Biochemist: The target is a type II toxin-antitoxin system RelE/ParE family toxin from Flavobacteriaceae.

Its sequence is: MSNYRISIEEDAKFDIAEGYDWYSKISEKVSDSFLVQIKKTIEYLEQDPFLFQLIYKNYRQVPVKKFPFVIIYKVETQSVKIYRVFPTKMDPSSKFKILRN

The starting nanobody is: EVQLVESGGGVVQPGRSLRLSCAASGFTFSSSDMHWVRQAPGKGLEWIGNIRRGGTTKYNPSLKSLVTISRDDSTNTLYLQMNSLRAEDTAIYYCAKRTLEAILLSNDLYFDYWGKGTLVTVSS

Folding the sequences together gives this model.
């Protein structure tokens, strides 16, 4: 039995905070649901981070249920690093440009 | 270097009102949800309520009629107004906050940052 240790990089914390702030302007219920769905997505990554698509080098992405966001992450030895949380409408070339940095 | 410092505690007579303050520094206060928690002598922690960024409040149903939480984002200060105090309201009162990471990665109801607390004693 192995759960992966999750770390959230600073850029990803900023991305999540930005999305949360945006949805808070709509309603607290929606912003709370956003965090719940991100937390559930992270729980899946703890259990099996390899089920989701490779997109660029060793980066993978997983969609956030009910919200138009993807989580960008890498898998290391028994850990998952969450690098970014992008809107799904972001152009793929822009995502690759950001991830290269 | 998040810092939370409560003040305003002391000895008060039953039936009186008291306002507690929590001075916050080391983070963007206006973007943070803030909480009040208390611990009576020999008892566990009891959540009093919170105030969200934007000012929406939520209260422990058992305390709802006794307390009001407010915030002043211009002075980075959180307030707890308590009315009609009773002997059972004697407790150490804490302000507390969670990081977004704690919300996402840990069990709910645990706070990453706490003040030192301010003692309120309700006694004649």

All structures and binding effects discussed here are computed, not measured.

Numbering sequentially along each chain, the first mutant has I to Q at position 103 and L to G at position 105. True or false: these edits cost the binder some predicted binding.

Structural biologist: True, the predicted loss is large. In the parent, binder L105 in CDR3 rests against target I6, I8 and I42, while binder I103 makes a backbone hydrogen bond to target K39. Glutamine could keep that bond, but glycine has no side chain to cover the isoleucines. That makes glycine the likelier cause, though the mutant cannot be placed reliably on the target.

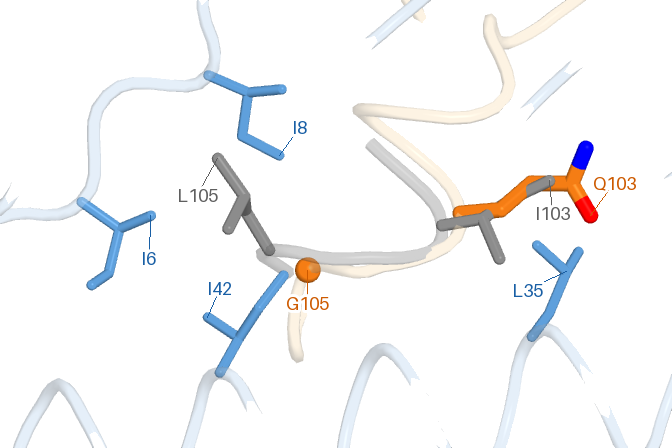
L to G at position 105 and I to Q at position 103, with old side chains gray, new ones orange, and target I6, I8, L35 and I42 blue. Throughout, dashed lines are the polar contacts of just the one model drawn; the text goes by what most predictions agree on, which may be fewer bonds.

Biochemist: Up, down or flat: where does binding go with T to I at position 56 and L to N at position 105?

Structural biologist: Far down in the prediction, with no dependable binding geometry. Binder T56 in CDR2 hydrogen-bonds to target E28, and isoleucine lacks its hydroxyl. Asparagine brings a polar amide to the target's isoleucine patch. Either could hurt.

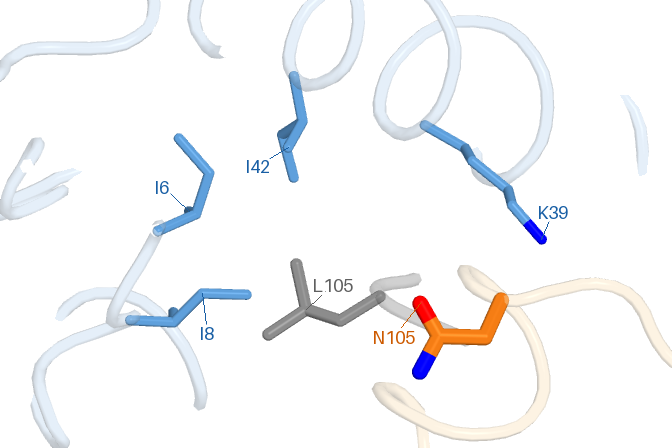
L to N at position 105, overlaid on the parent's pose, beside target I6, I8, K39 and I42.

Biochemist: Tell me what R to V at position 52 and L to M at position 104 do to affinity.

Structural biologist: They lower predicted affinity sharply, and no convincing complex emerges. Binder R52 in CDR2 forms salt bridges with target E28 and D32 and a hydrogen bond with Y20, which valine's side chain cannot do. Binder L104 nestles among target I8, I16, I38 and K39, where flexible methionine may fit less snugly.

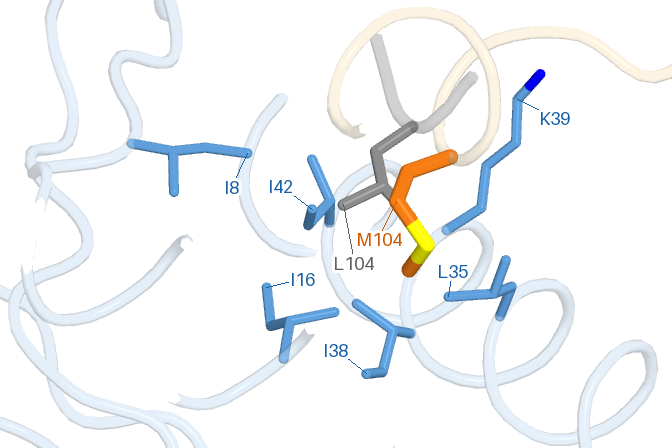
L to M at position 104, overlaid on the parent's pose, among target I8, I16, L35, I38, K39 and I42.

Biochemist: Does L to F at position 100, with L to V at position 104, favour or disfavour binding?

Structural biologist: It strongly disfavours modelled binding, leaving the binder's placement uncertain. Binder L100 in CDR3 lies against target I16, A17 and L35, where phenylalanine may be too bulky. Valine may be too short to replace binder L104. Both edits stay hydrophobic, which suggests that shape matters here.

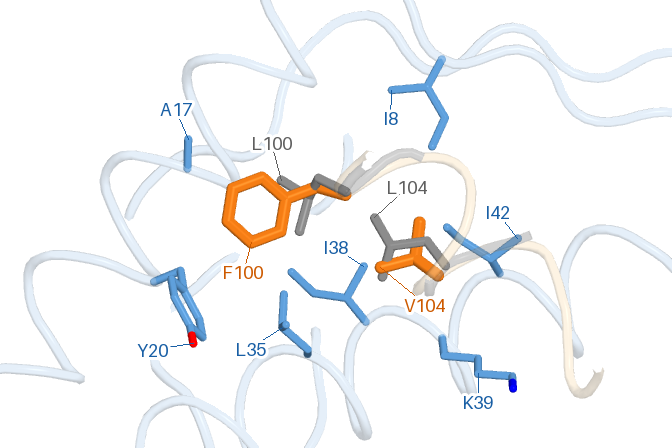
L to V at position 104 and L to F at position 100, with target I8, A17, Y20, L35 and I38 among the neighbours.

Biochemist: Say whether binding rises with S to K at position 31, G to R at position 54 and I to R at position 103.

Structural biologist: It does in the prediction, and this mutant becomes the parent. Binder S31 in CDR1 and G54 in CDR2 have no consistent contacts. The new K31 forms a salt bridge with target D21, while binder R54 only grazes the target. Binder R103 keeps the backbone bond to target K39 and adds a salt bridge to D32, a hydrogen bond to Y20 and packing against L35. Pairing with the target's acidic residues probably helps, though no edit is isolated.

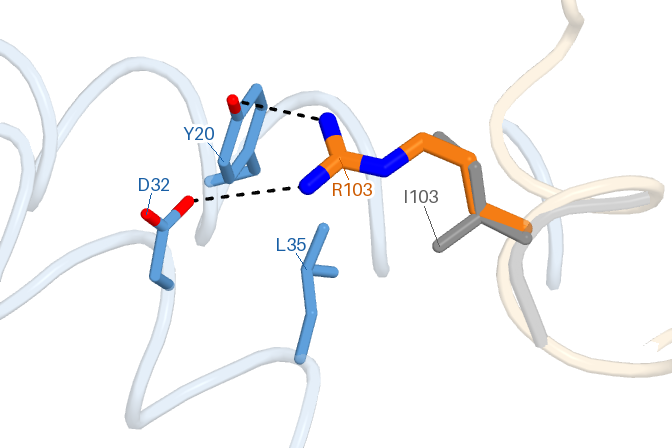
I to R at position 103, with target Y20, D32 and L35.

Biochemist: Should I prioritize a mutant with R to W at position 53, T to H at position 56 and R to F at position 103?

Structural biologist: No, expected binding falls steeply. Binder R53 in CDR2 loses its salt bridge to target D21, with tryptophan touching target S24 instead. Histidine contacts target E28 without threonine's hydrogen bond. Phenylalanine still meets target L35 but gives up the bonds to Y20 and D32. Ring packing seems a poor substitute for these polar links.

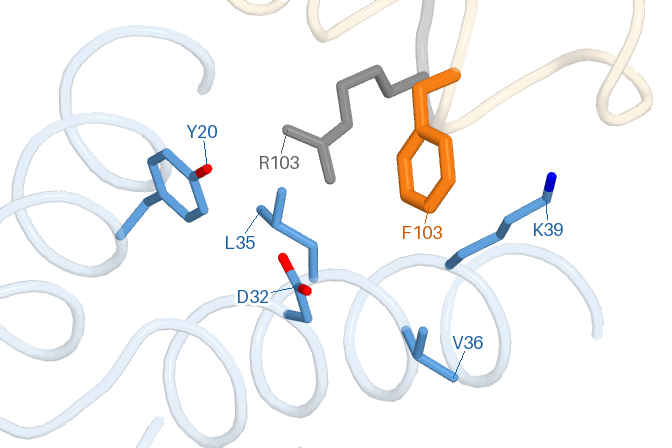
R to F at position 103, with target Y20, D32, L35, V36 and K39.

Biochemist: True or false: K to S at position 31 with L to I at position 100 costs some binding.

Structural biologist: True, predicted binding drops. Returning to serine removes the salt bridge to target D21. Isoleucine keeps contact with target A17 and Y20 but loses I16 and L35, perhaps because it branches closer to the backbone than leucine.

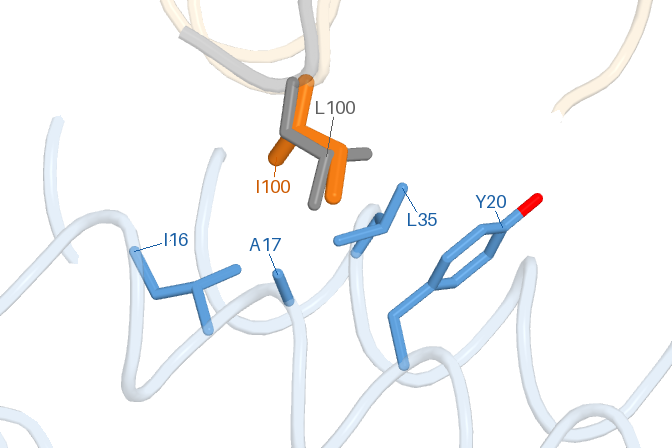
L to I at position 100, with target I16, A17, Y20 and L35.

Biochemist: Up, down or flat for R to K at position 52 and T to H at position 56?

Structural biologist: Down, as modelled. Lysine preserves the salt bridge to target D32 but not arginine's hydrogen bond to target Y20, which binder D33 picks up. Histidine again lacks the hydrogen bond to target E28. Keeping the charge apparently isn't enough when both hydrogen bonds are disturbed.

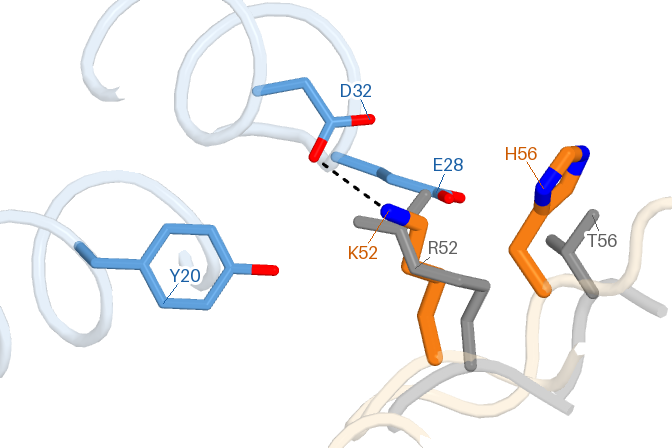
R to K at position 52 and T to H at position 56, with target Y20, E28 and D32.

Biochemist: What happens to affinity with K to Y at position 31, D to L at position 33 and L to F at position 104?

Structural biologist: Computed affinity falls greatly, with no trustworthy pose to inspect. Tyrosine cannot form lysine's salt bridge to target D21, and phenylalanine may crowd the hydrophobic site that binder L104 occupies. Binder D33 in CDR1 only brushes target Y20 in the parent, so contacts say little about that edit.

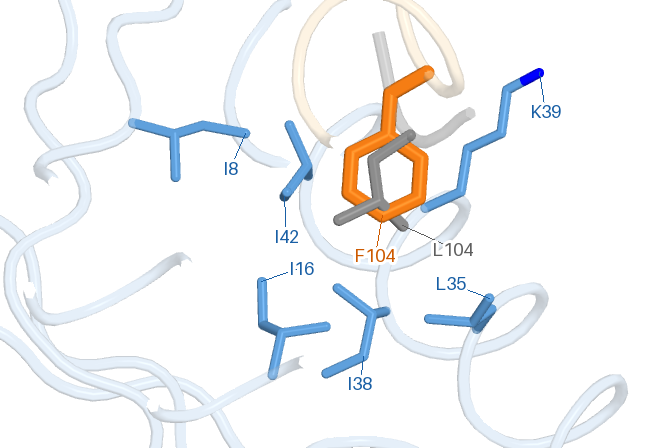
L to F at position 104, with target I8, I16, L35, I38, K39 and I42.

Biochemist: Comment on whether R to I at position 103, L to E at position 105 and N to I at position 107 favour or disfavour binding.

Structural biologist: They heavily disfavour predicted binding, and the complex is unresolved. The isoleucine side chains cannot reproduce binder R103's bonds to target Y20 and D32, or binder N107's hydrogen bond to target K39. Glutamate would put a charge against target I6, I8 and I42, which is probably costly.

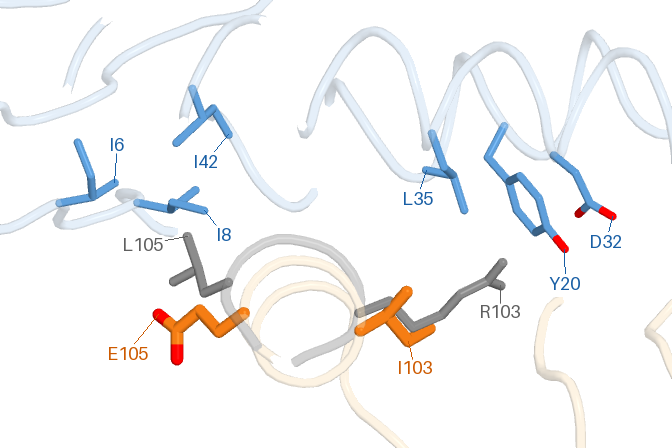
R to I at position 103 and L to E at position 105, with target I6, I8, Y20, D32, L35 and I42.

Biochemist: Say whether T to S at position 99 with N to D at position 107 raises binding.

Structural biologist: It does, by the prediction, so both CDR3 edits enter the parent. Neither new residue contacts the target consistently. Binder positions 103 and 107 actually lose their hydrogen bonds to target K39, while binder L100 trades target Y20 for K13. The contacts don't explain this gain.

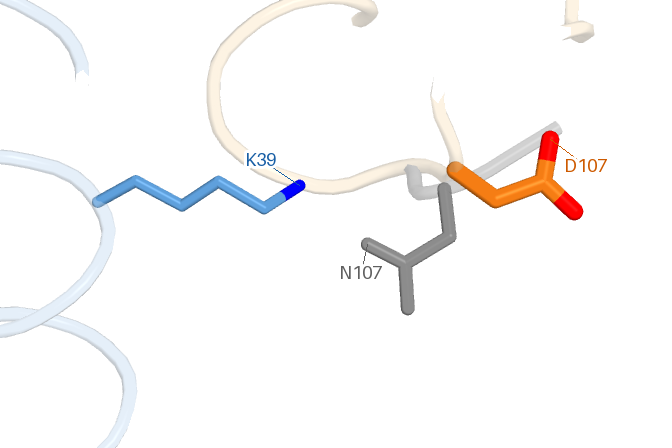
N to D at position 107, with target K39.

Biochemist: Should I prioritize R to E at position 54, R to N at position 103 and D to T at position 107?

Structural biologist: No, modelled binding is far weaker, with no credible pose. In this parent, binder R54 hydrogen-bonds to the backbone of target S24. Glutamate cannot donate that bond and may repel target E28. Asparagine lacks the charge and reach that binder R103 offers target D32. Binder D107 has no stable contact to lose.

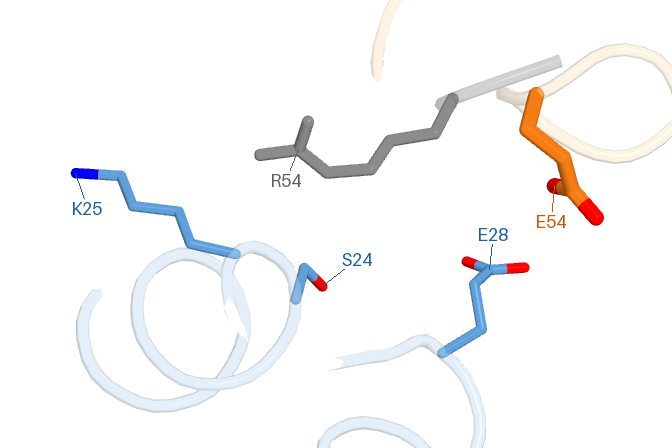
R to E at position 54, with target S24, K25 and E28.

Biochemist: True or false: R to Y at position 54 with S to Q at position 106 costs some binding.

Structural biologist: False; it gains predicted binding and becomes the parent. Tyrosine lies against target S24, replacing arginine's hydrogen bond with packing. Glutamine in CDR3 keeps serine's backbone bond to target K39. The ring may suit that helix surface, but either edit could supply the gain.

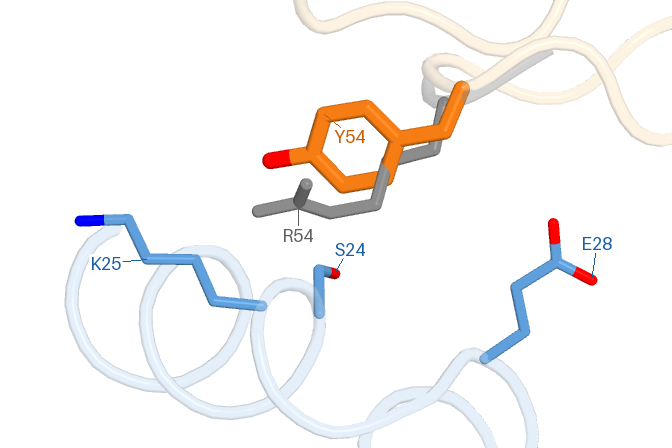
R to Y at position 54, with target S24, K25 and E28.

Biochemist: Up, down or flat with Y to N at position 54 and T to L at position 56?

Structural biologist: Predicted binding goes down. Asparagine gives up the packing on target S24 and only skims E28, and binder R53 loses its contact with target S24 too. Leucine keeps neither threonine's hydrogen bond nor its packing with target E28. Together they appear to loosen CDR2's hold.

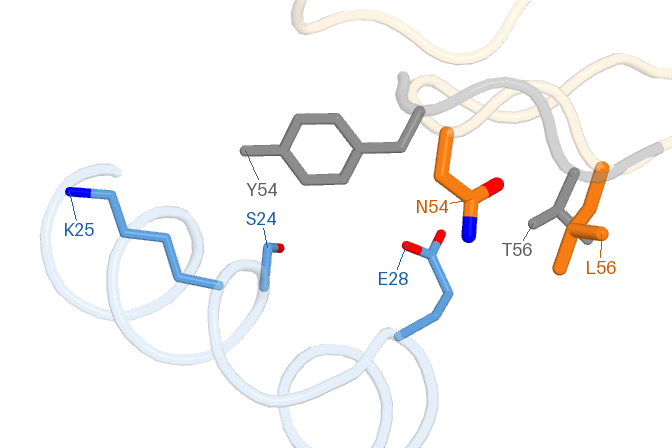
Y to N at position 54 and T to L at position 56, with target S24, K25 and E28.

Biochemist: Tell me what R to L at position 103 and L to I at position 104 do to affinity.

Structural biologist: They lower expected affinity by a wide margin. Binder L103 loses arginine's bonds to target Y20 and D32 and hardly reaches L35. Binder I104 keeps most of leucine's neighbours but loses target L35, as does binder L100. Binder T56 also lets go of target E28, so the disruption seems to spread beyond CDR3.

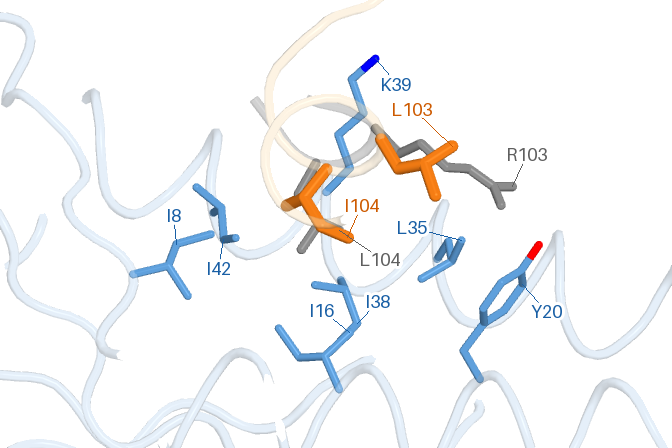
L to I at position 104 and R to L at position 103, with target I8, I16, Y20, L35, I38, K39 and I42.

Biochemist: Do T to Y at position 56 and Q to Y at position 106 favour or disfavour binding?

Structural biologist: They strongly disfavour it in the model. Binder Y106 keeps the backbone bond to target K39. Binder Y56 leans on target S27 and E28 but hydrogen-bonds to the S24 backbone instead of E28. Although binder R52 gains contacts, binder K31 loses its salt bridge to target D21, and binder R53 loses packing on target Y20 and S24. The larger residue at position 56 may displace its neighbours.

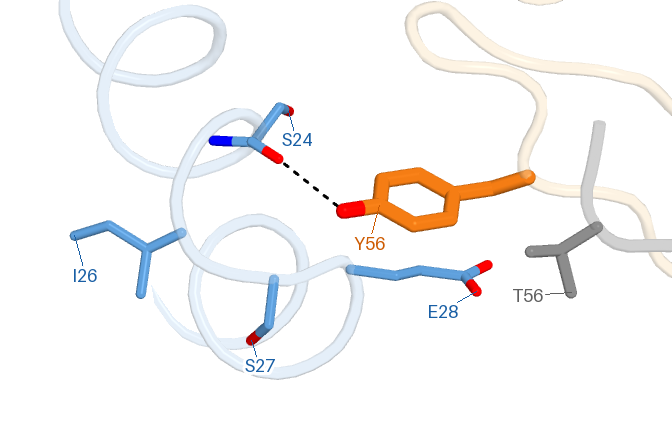
T to Y at position 56, with target S24, I26, S27 and E28.

Biochemist: Which design is best overall?

Structural biologist: The current parent, which is predicted to bind far better than the start. It carries S to K at position 31, G to Y at position 54, T to S at position 99, I to R at position 103, S to Q at position 106 and N to D at position 107.

Its sequence is: EVQLVESGGGVVQPGRSLRLSCAASGFTFSKSDMHWVRQAPGKGLEWIGNIRRYGTTKYNPSLKSLVTISRDDSTNTLYLQMNSLRAEDTAIYYCAKRSLEARLLQDDLYFDYWGKGTLVTVSS

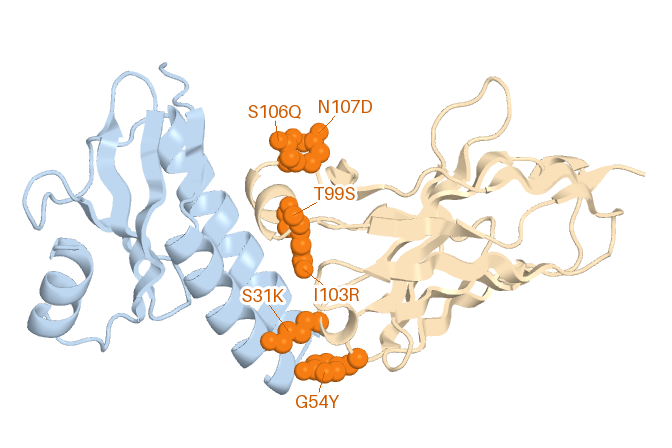
The whole final complex, with the target pale blue, the binder pale orange and side chains that differ from the start as orange spheres.

Biochemist: What does this target want from a binder?

Structural biologist: The predictions favour leucines at binder positions 100, 104 and 105, covering the hydrophobic surface formed by target I6, I8, I16, L35, I38 and I42. Beside that, they favour complementary charges: binder K31 and R53 for target D21, binder R52 for target E28 and D32, and binder R103 for target D32. Those last two arginines also hydrogen-bond to target Y20. Binder E101 pairs with target K13, though no mutant tests it.

The best model also has a small hydroxyl-bearing residue, binder T56, at target E28, an aromatic ring, binder Y54, against target S24, and a backbone bond from binder position 106 to target K39.

Because the edits come in groups, these preferences are inferences. They argue against resizing or rebranching the leucines, putting polar groups on the hydrophobic patch, replacing the salt-bridging arginines, and adding bulk at binder position 56.